# Tuning a helical minibinder against a bacterial mobilisation domain protein

The target is a bacterial mobilisation domain-containing protein from Comamonas testosteroni, or possibly one domain of it. Its binding site is a largely helical surface where leucines and valines lie among polar and charged side chains.

Target sequence: MKGEGGTLARFVREKLLQECTSLEQQRAVATYAETVYQLKKIGVNVNQIAFQLNSHQATGVEVLTGLRLVLVDLRLLADSHMDEVLR

Starting 94-residue minibinder: SDRELFDRLVDVMEEALESEESNEEEIRGLFDEIRDRLDEKSLEEKVEFLDLLIDYIHDFLESAEDNEDEEKLRRISAISLQKLAELIARVINQ

Backbone model:
């Protein structure tokens, strides 16, 4: 984990940059098993956001930024192999 | 309670996998109820509520992974993930 004083904002920004470069691979390979796995990872990320908010280690703005990243991941997961209902 | 609501959601999603009738509108209706409850919460409570909901949906999807009706499983999964995304987007925009 890259340490930069431990702020949520920097951690979230770095993860956004990493996730943007890998989005096409996730879209091309998603199976049901991959969906289950990726949703677990999304859950871990939300749990970490909740922890930092409740421990006063993150501002409301940082929390909403983190949720934006979660939303990007979740939309890509939903789009990768879901039927027309989602579109 | 929030857990009771999520238990009901999972029960309806499980029933939808087993039923020949469409229960998808009931799933969407439960997500409307979830949205309404989410709106009543503080930001801290909203994030905790979503964290719990994700756990319930994940557990459902994991337990149903080997369901023989793959098309129906995919449809139910798609609905729940779409609705979860809508709830998160709602928090971001409030």
């Amino acid at each position: 984990m890259k340490g930069e004083g431990g702020t949520l904002a920097r951690f979230v920004r770095e993860k956004l940059l990493q996730e943007c470069t890998s989005l096409e691979q996730q879209r091309a390979v998603a199976t049901y098993a991959e969906t289950v796995y990726q949703l677990k990872k999304i859950g871990v990320n939300v749990n970490q956001i909740a922890f930092q908010l409740n421990s006063h280690q993150a501002t409301g703005v940082e929390v909403l930024t983190g949720l934006r990243l979660v939303l990007v991941d979740l939309r890509l997961l939903a789009d990768s192999h879901m039927d027309e209902v989602l579109r | 309670s929030d857990r009771e609501l999520f238990d009901r959601l999972v029960d309806v999603m499980e029933e939808a996998l087993e039923s020949e009738e469409s229960n998808e509108e009931e799933i969407r209706g439960l997500f409307d109820e979830i949205r309404d409850r989410l709106d009543e919460k503080s930001l801290e409570e909203k994030v905790e509520f979503l964290d719990l909901l994700i756990d319930y949906i994940h557990d459902f999807l994991e337990s149903a992974e080997d369901n023989e009706d793959e098309e129906k499983l995919r449809r139910i999964s798609a609905i729940s993930l779409q609705k979860l995304a809508e709830l998160i987007a709602r928090v971001i925009n409030q």

The binder engages through its third and fourth helices. Helix 3 runs along the target from Tyr32 to Asn54, while helix 4 meets target residues including Leu67, Leu71 and Leu74. Mutations always refer to the binder, and each variant is compared with the parent sequence, the best design so far. All structures and binding outcomes here come from computation, not from measurement.

## 1. E65L+L73I

E65L+L73I is predicted to leave the stability of the complex about the same, so the parent sequence stays. Binder Glu65 and Leu73 originally both rest against target Tyr32. The variant docks differently, with Leu65 against target Gly60 and Leu64, and Ile73 without a lasting partner. The new hydrophobic contact may simply offset those lost.

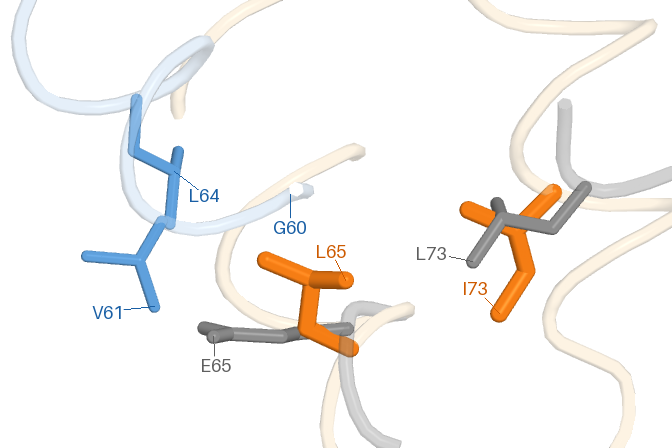
E65L+L73I near target Gly60, Val61 and Leu64, with old side chains in gray, new ones in orange and target residues in blue. In every panel, a dashed line is a polar contact in that particular model; the text goes by what most predictions agree on, which may be fewer bonds.

## 2. I54Y+R74F

I54Y+R74F is predicted to destabilize the complex and is dropped. In the parent sequence, Ile54 of helix 3 lies against target Leu39 and Val46, while Arg74 of helix 4 grazes target Met82. The variant cannot be placed reliably. Burying a tyrosine hydroxyl among nonpolar side chains could be costly, but either mutation may be responsible.

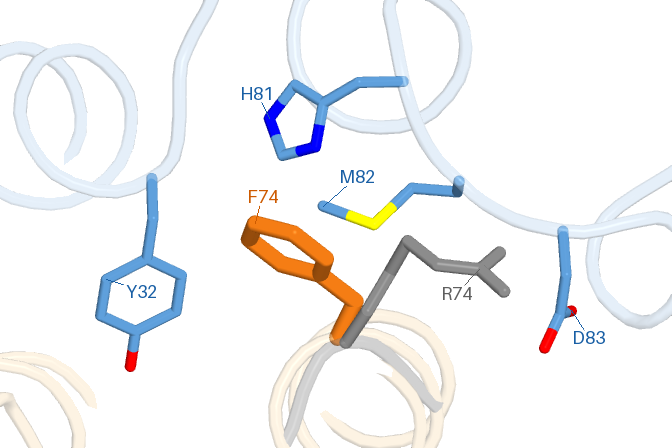
R74F with target Tyr32, His81, Met82 and Asp83.

## 3. E62H+A85E+V91F

Together, E62H+A85E+V91F are predicted to destabilize the complex. Before mutation, binder Glu62 touches target Val36, Ala85 meets target Leu74, and Val91 skims target Leu64 and Leu67. No dependable arrangement emerges afterward. A plausible liability is binder Glu85, which brings a charge to a position facing leucine.

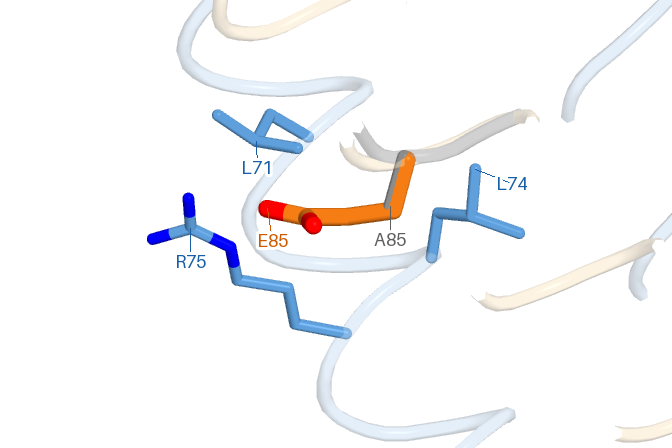
A85E beside target Leu71, Leu74 and Arg75.

## 4. L73I+L84W

The prediction for L73I+L84W is a destabilized complex. Both leucines belong to binder helix 4, where Leu73 contacts target Tyr32 and Leu84 contacts target Leu74. The variant's contacts are uncertain. Since L73I appeared in a neutral pair earlier, suspicion leans toward the tryptophan, which may be too bulky for its place.

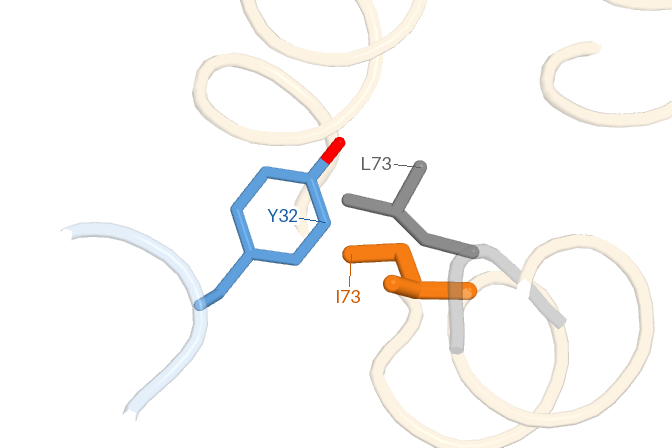
L73I next to target Tyr32.

## 5. L43M+E48D

L43M+E48D is predicted neither to stabilize nor to destabilize the complex appreciably, and is not kept. Binder Glu48 hydrogen-bonds to target Asn54, whereas Asp48 forms a salt bridge with target Arg75. Binder Met43 loses the leucine's faint contacts with target Leu53, Gly60 and Leu64. One polar interaction seems to replace another of similar worth.

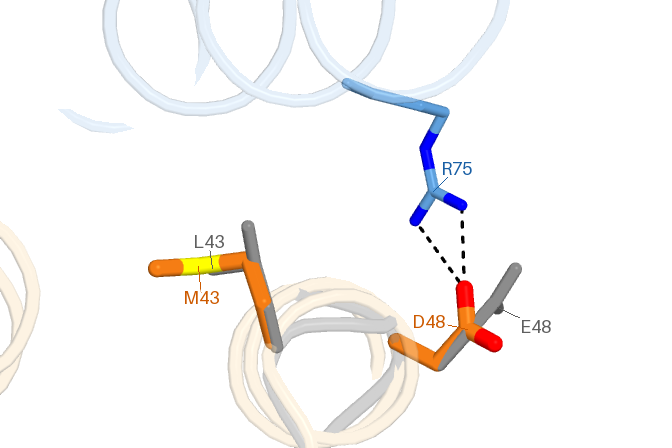
L43M+E48D, shown with target Arg75.

## 6. L43M+E48P+R74P

Combining L43M+E48P+R74P is predicted to destabilize the complex. No clear binding mode remains. Proline lacks the backbone amide hydrogen that a helix uses, and here it enters both binding helices, possibly distorting them. It also removes the binder side chain that hydrogen-bonds to target Asn54.

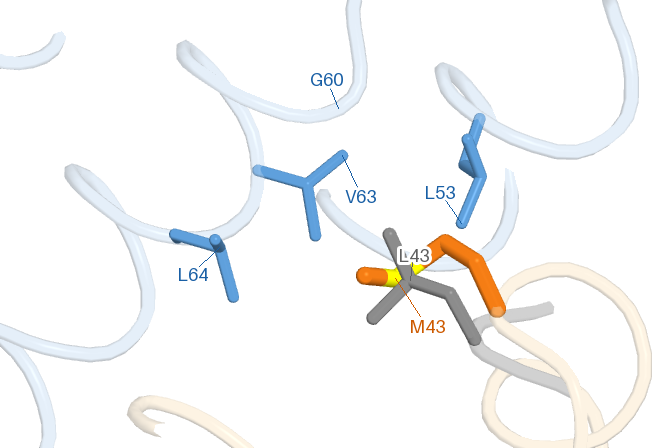
L43M with target Leu53, Gly60, Val63 and Leu64.

## 7. L73M+L81F

L73M+L81F is predicted to destabilize the complex. In the parent sequence, Leu73 leans on target Tyr32 and Leu81 on target Leu39. Both replacements remain hydrophobic, so the trouble may be shape, such as a rigid ring where leucine fitted. The variant's placement is too uncertain to tell.

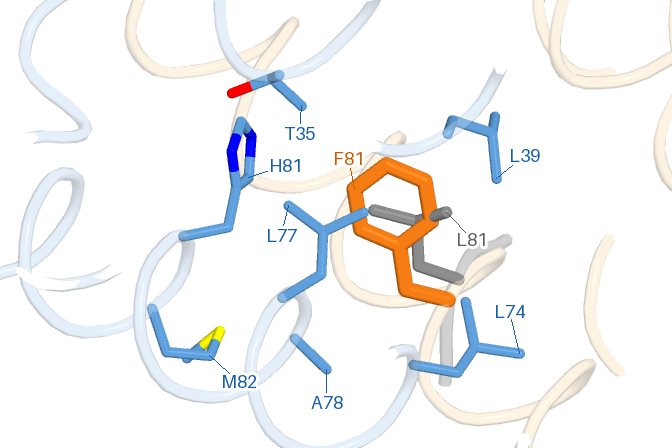
L81F among target Leu39, Leu74, Leu77, Ala78 and His81.

## 8. E44D+A89G

With E44D+A89G, the complex is predicted to be destabilized. Binder Glu44 originally lies against target Leu53, and Ala89 just reaches target Leu71 and Arg75. The variant has no trustworthy docked structure. Both mutations shorten a side chain and lower helix propensity, which could loosen the binding surface.

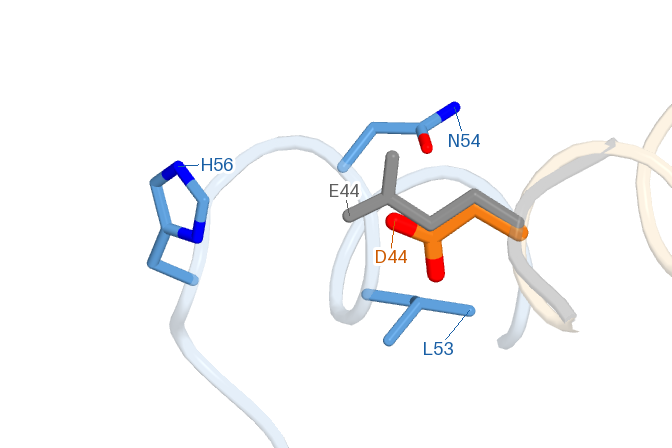
E44D near target Leu53, Asn54 and His56.

## 9. I57R+Q82M

The pair I57R+Q82M is predicted to destabilize the complex. Binder Ile57 sits against target Leu39, whereas binder Gln82 has no persistent partner. The new contacts cannot be assigned, but placing a charged arginine against a hydrophobic patch seems the likelier cause.

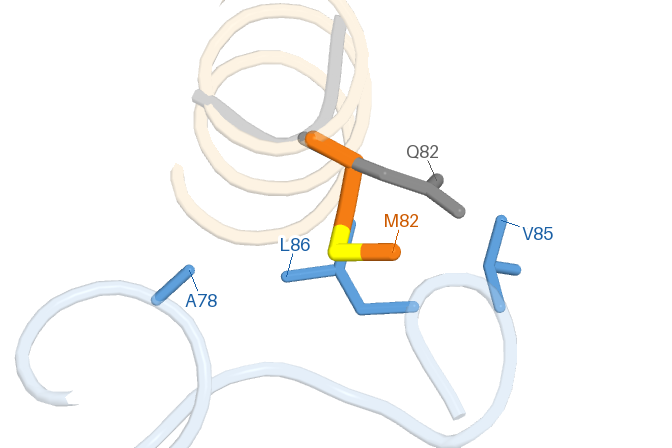
Q82M with target Ala78, Val85 and Leu86.

## 10. E62A+L81P

E62A+L81P is predicted to destabilize the complex, leaving the starting design as the parent sequence. The mutations remove binder side chains that touch target Val36 and Leu39, respectively, and the variant finds no convincing position. A proline within helix 4 may also bend it.

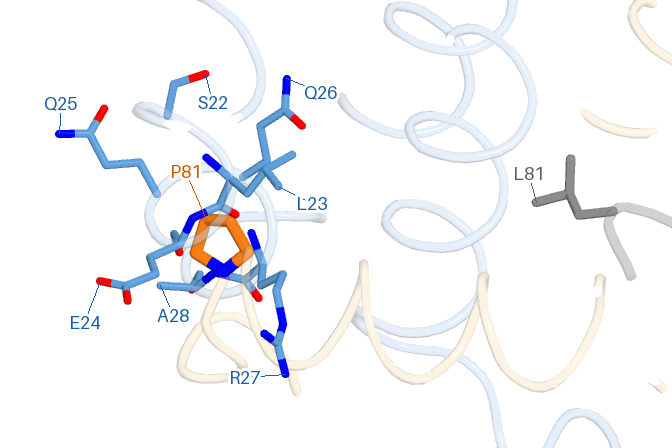
L81P with the target stretch from Ser22 to Ala28.

## 11. I54F+E68I+R74N

I54F+E68I+R74N is predicted to stabilize the complex greatly, and becomes the parent sequence. Binder Phe54 keeps the isoleucine's contacts with target Leu39 and Val46 and adds target Ile42, Gly43 and Leu74. Glycine has no side chain, so it probably leaves a hollow that suits the ring. The tyrosine in variant 2 offered the same ring, but with a hydroxyl and a different accompanying mutation.

Binder Asn74 makes a backbone hydrogen bond with target His81 and nestles against it and target Val85, while Ile68, in a binder loop, makes no steady contact. As the binder shifts, its Ser77 also hydrogen-bonds to target His81, and its Leu81 reaches target Leu77 and Ala78. The gain cannot be assigned to one mutation.

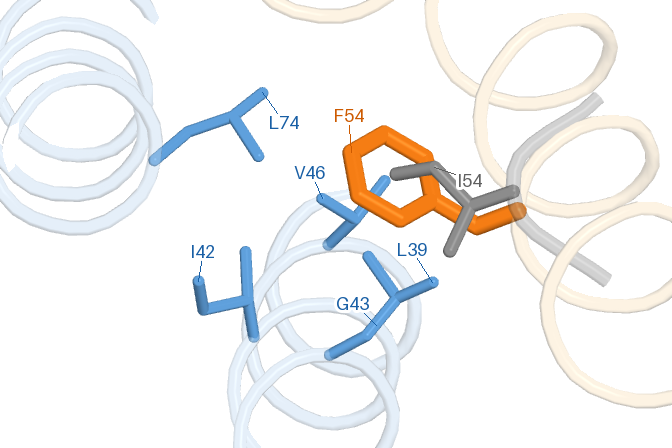
I54F among target Leu39, Ile42, Gly43, Val46 and Leu74.

## 12. E48D+A89L

Predicted stability is essentially unchanged by E48D+A89L, and the parent sequence stays. Binder Asp48 preserves the hydrogen bond to target Asn54, and Leu89 touches target Leu71 just as alanine does. Binder Ala78 picks up target Met82, with no evident benefit.

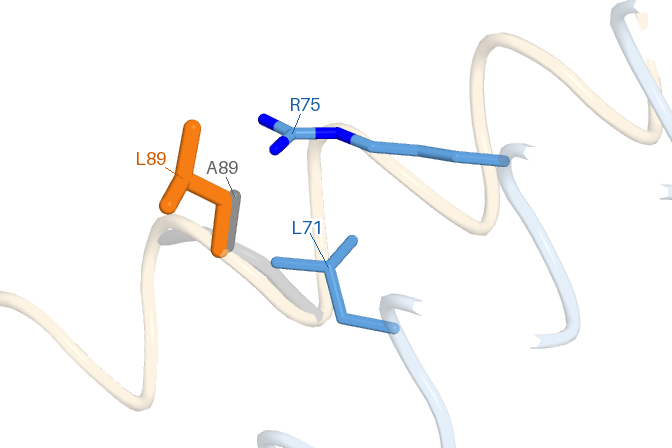
A89L beside target Leu71 and Arg75.

## 13. D51H+F54H+L84F

D51H+F54H+L84F is predicted to destabilize the complex severely. Binder His51 touches target Val46 and Asn47 but loses the aspartate's hydrogen bond to the latter. Binder His54 hydrogen-bonds to the backbone of target Leu39 and Gly43, yet gives up target Ile42, Val46 and Leu74. A polar ring appears to suit this hollow poorly, and firmer contact between binder Phe84 and target Leu74 does not rescue the variant.

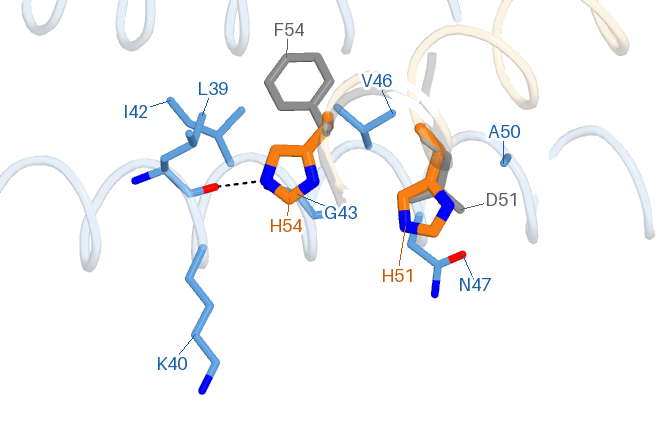
F54H+D51H with target Leu39, Ile42, Gly43, Val46 and Asn47.

## 14. D51A+A78R

Strong destabilization of the complex is predicted for D51A+A78R. Alanine cannot reproduce the side-chain hydrogen bond from binder Asp51 to target Asn47. Arginine may also crowd target His81 and Met82, which binder Ala78 only brushes. Without a reliable structure, both explanations are tentative.

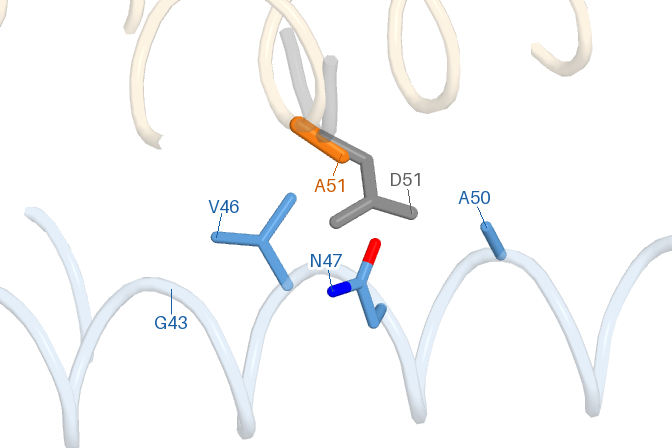
D51A near target Gly43, Val46, Asn47 and Ala50.

## 15. L73A+A85I

L73A+A85I is predicted to stabilize the complex, and both mutations are carried forward. Where binder Ala85 reaches only target Leu74, Ile85 spans target Leu71, Leu74 and Arg75, plausibly filling spare room between the helices. The smaller binder Ala73 still touches target Tyr32, now joined by binder Ser77, although binder Leu81 loses target Leu39.

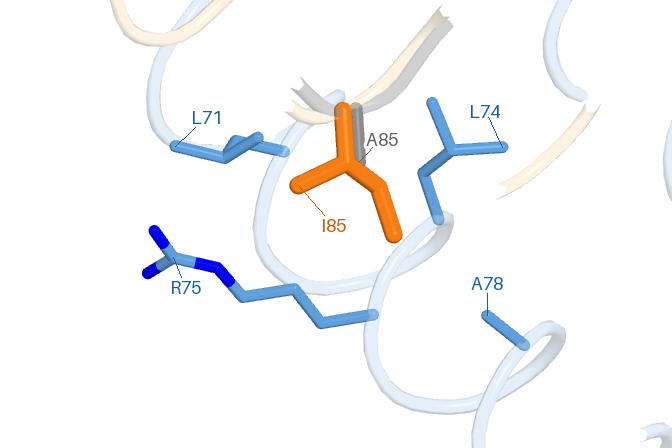
A85I with target Leu71, Leu74, Arg75 and Ala78.

## 16. D51S+S77T

Adding D51S+S77T is predicted to stabilize the complex, giving a new parent sequence. Binder Ser51 retains the hydrogen bond to target Asn47, suggesting that no charge is needed there. Binder Thr77 rests on target His81, without the serine's hydrogen bond to it or contact with target Tyr32. Elsewhere, binder Leu43 settles onto target Leu53. These exchanges do not clearly explain the gain.

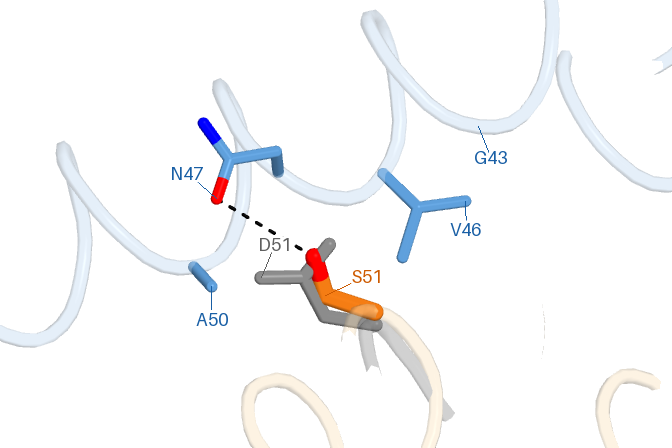
D51S alongside target Gly43, Val46, Asn47 and Ala50.

## 17. V47L+L84F+I85L

The combination V47L+L84F+I85L is predicted to destabilize the complex sharply. In the parent sequence, Val47 faces target Ala50, Leu84 lightly touches target Leu39 and Leu74, and Ile85 covers target Leu71, Leu74 and Arg75. The variant has no well-defined placement. Enlarging two side chains and reshaping a third may overfill a close fit.

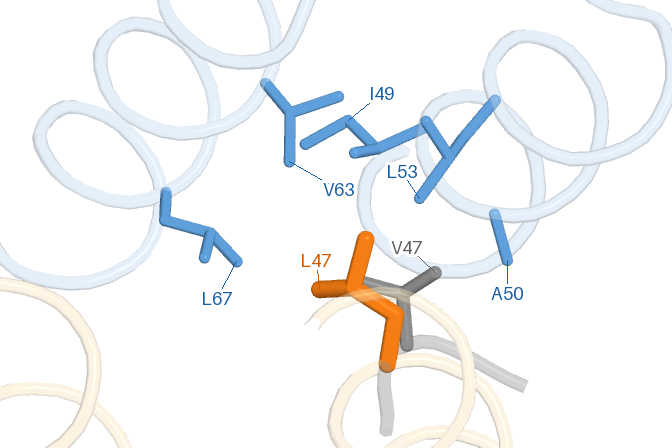
V47L among target Ile49, Ala50, Leu53, Val63 and Leu67.

## 18. E44K+I85M

E44K+I85M is predicted to destabilize the complex and is set aside. Binder Lys44 keeps target Leu53 and adds target Asn54, while Met85 adds target Ala78 to the isoleucine's partners. However, binder Leu43, Glu48 and Leu81 lose their packing against target Leu53, Asn54 and His81, respectively. The longer side chains may gain contacts at their neighbors' expense.

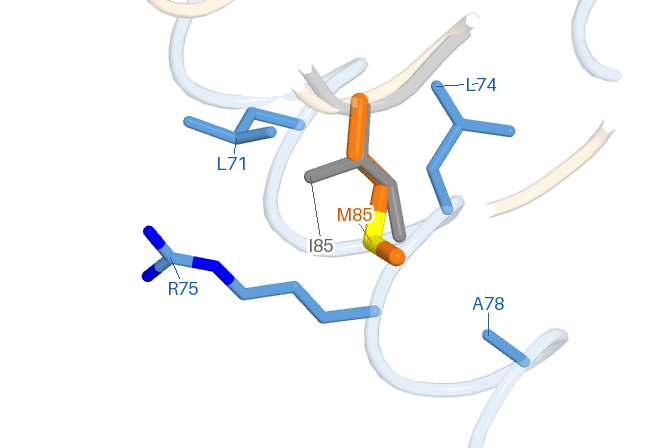
I85M beside target Leu71, Leu74, Arg75 and Ala78.

## The resulting design

The best design is variant 16, which carries D51S+I54F+E68I+L73A+R74N+S77T+A85I. Together, these mutations are predicted to stabilize the complex greatly relative to the start, and the interface is modelled with confidence.

Final sequence: SDRELFDRLVDVMEEALESEESNEEEIRGLFDEIRDRLDEKSLEEKVEFLSLLFDYIHDFLESAEDNIDEEKANRITAISLQKLIELIARVINQ

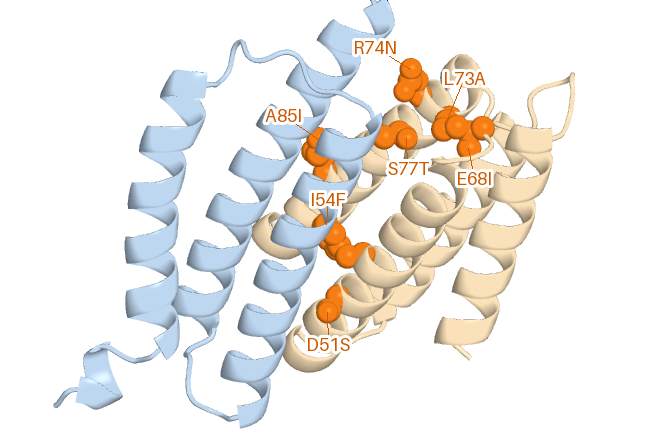
The whole final complex, with the target in pale blue, the binder in pale orange and side chains that differ from the start as orange spheres.

## What this target wants from a binder

The predictions favor a closely fitted hydrophobic center. Binder position 54 does best with a nonpolar ring, phenylalanine, over target Gly43 and its neighbors. At binder position 85 they favor branched isoleucine against target Leu71, Leu74 and Arg75, with binder Leu81, Ile88 and Ile92 extending that surface.

Around the center, the favored designs keep polar partners: binder Ser51 for target Asn47, an acidic residue at binder position 48 for target Asn54, and binder Asn74 and Thr77 for target His81. Alanine at binder position 73 is enough to touch target Tyr32.

The predictions disfavor proline or glycine in the binding helices, polar rings at binder position 54, charges at 57 and 85, aromatic bulk at 81 and 84, and loss of the hydrogen bond at 51. Because every variant combines mutations, these preferences are inferences rather than isolated effects.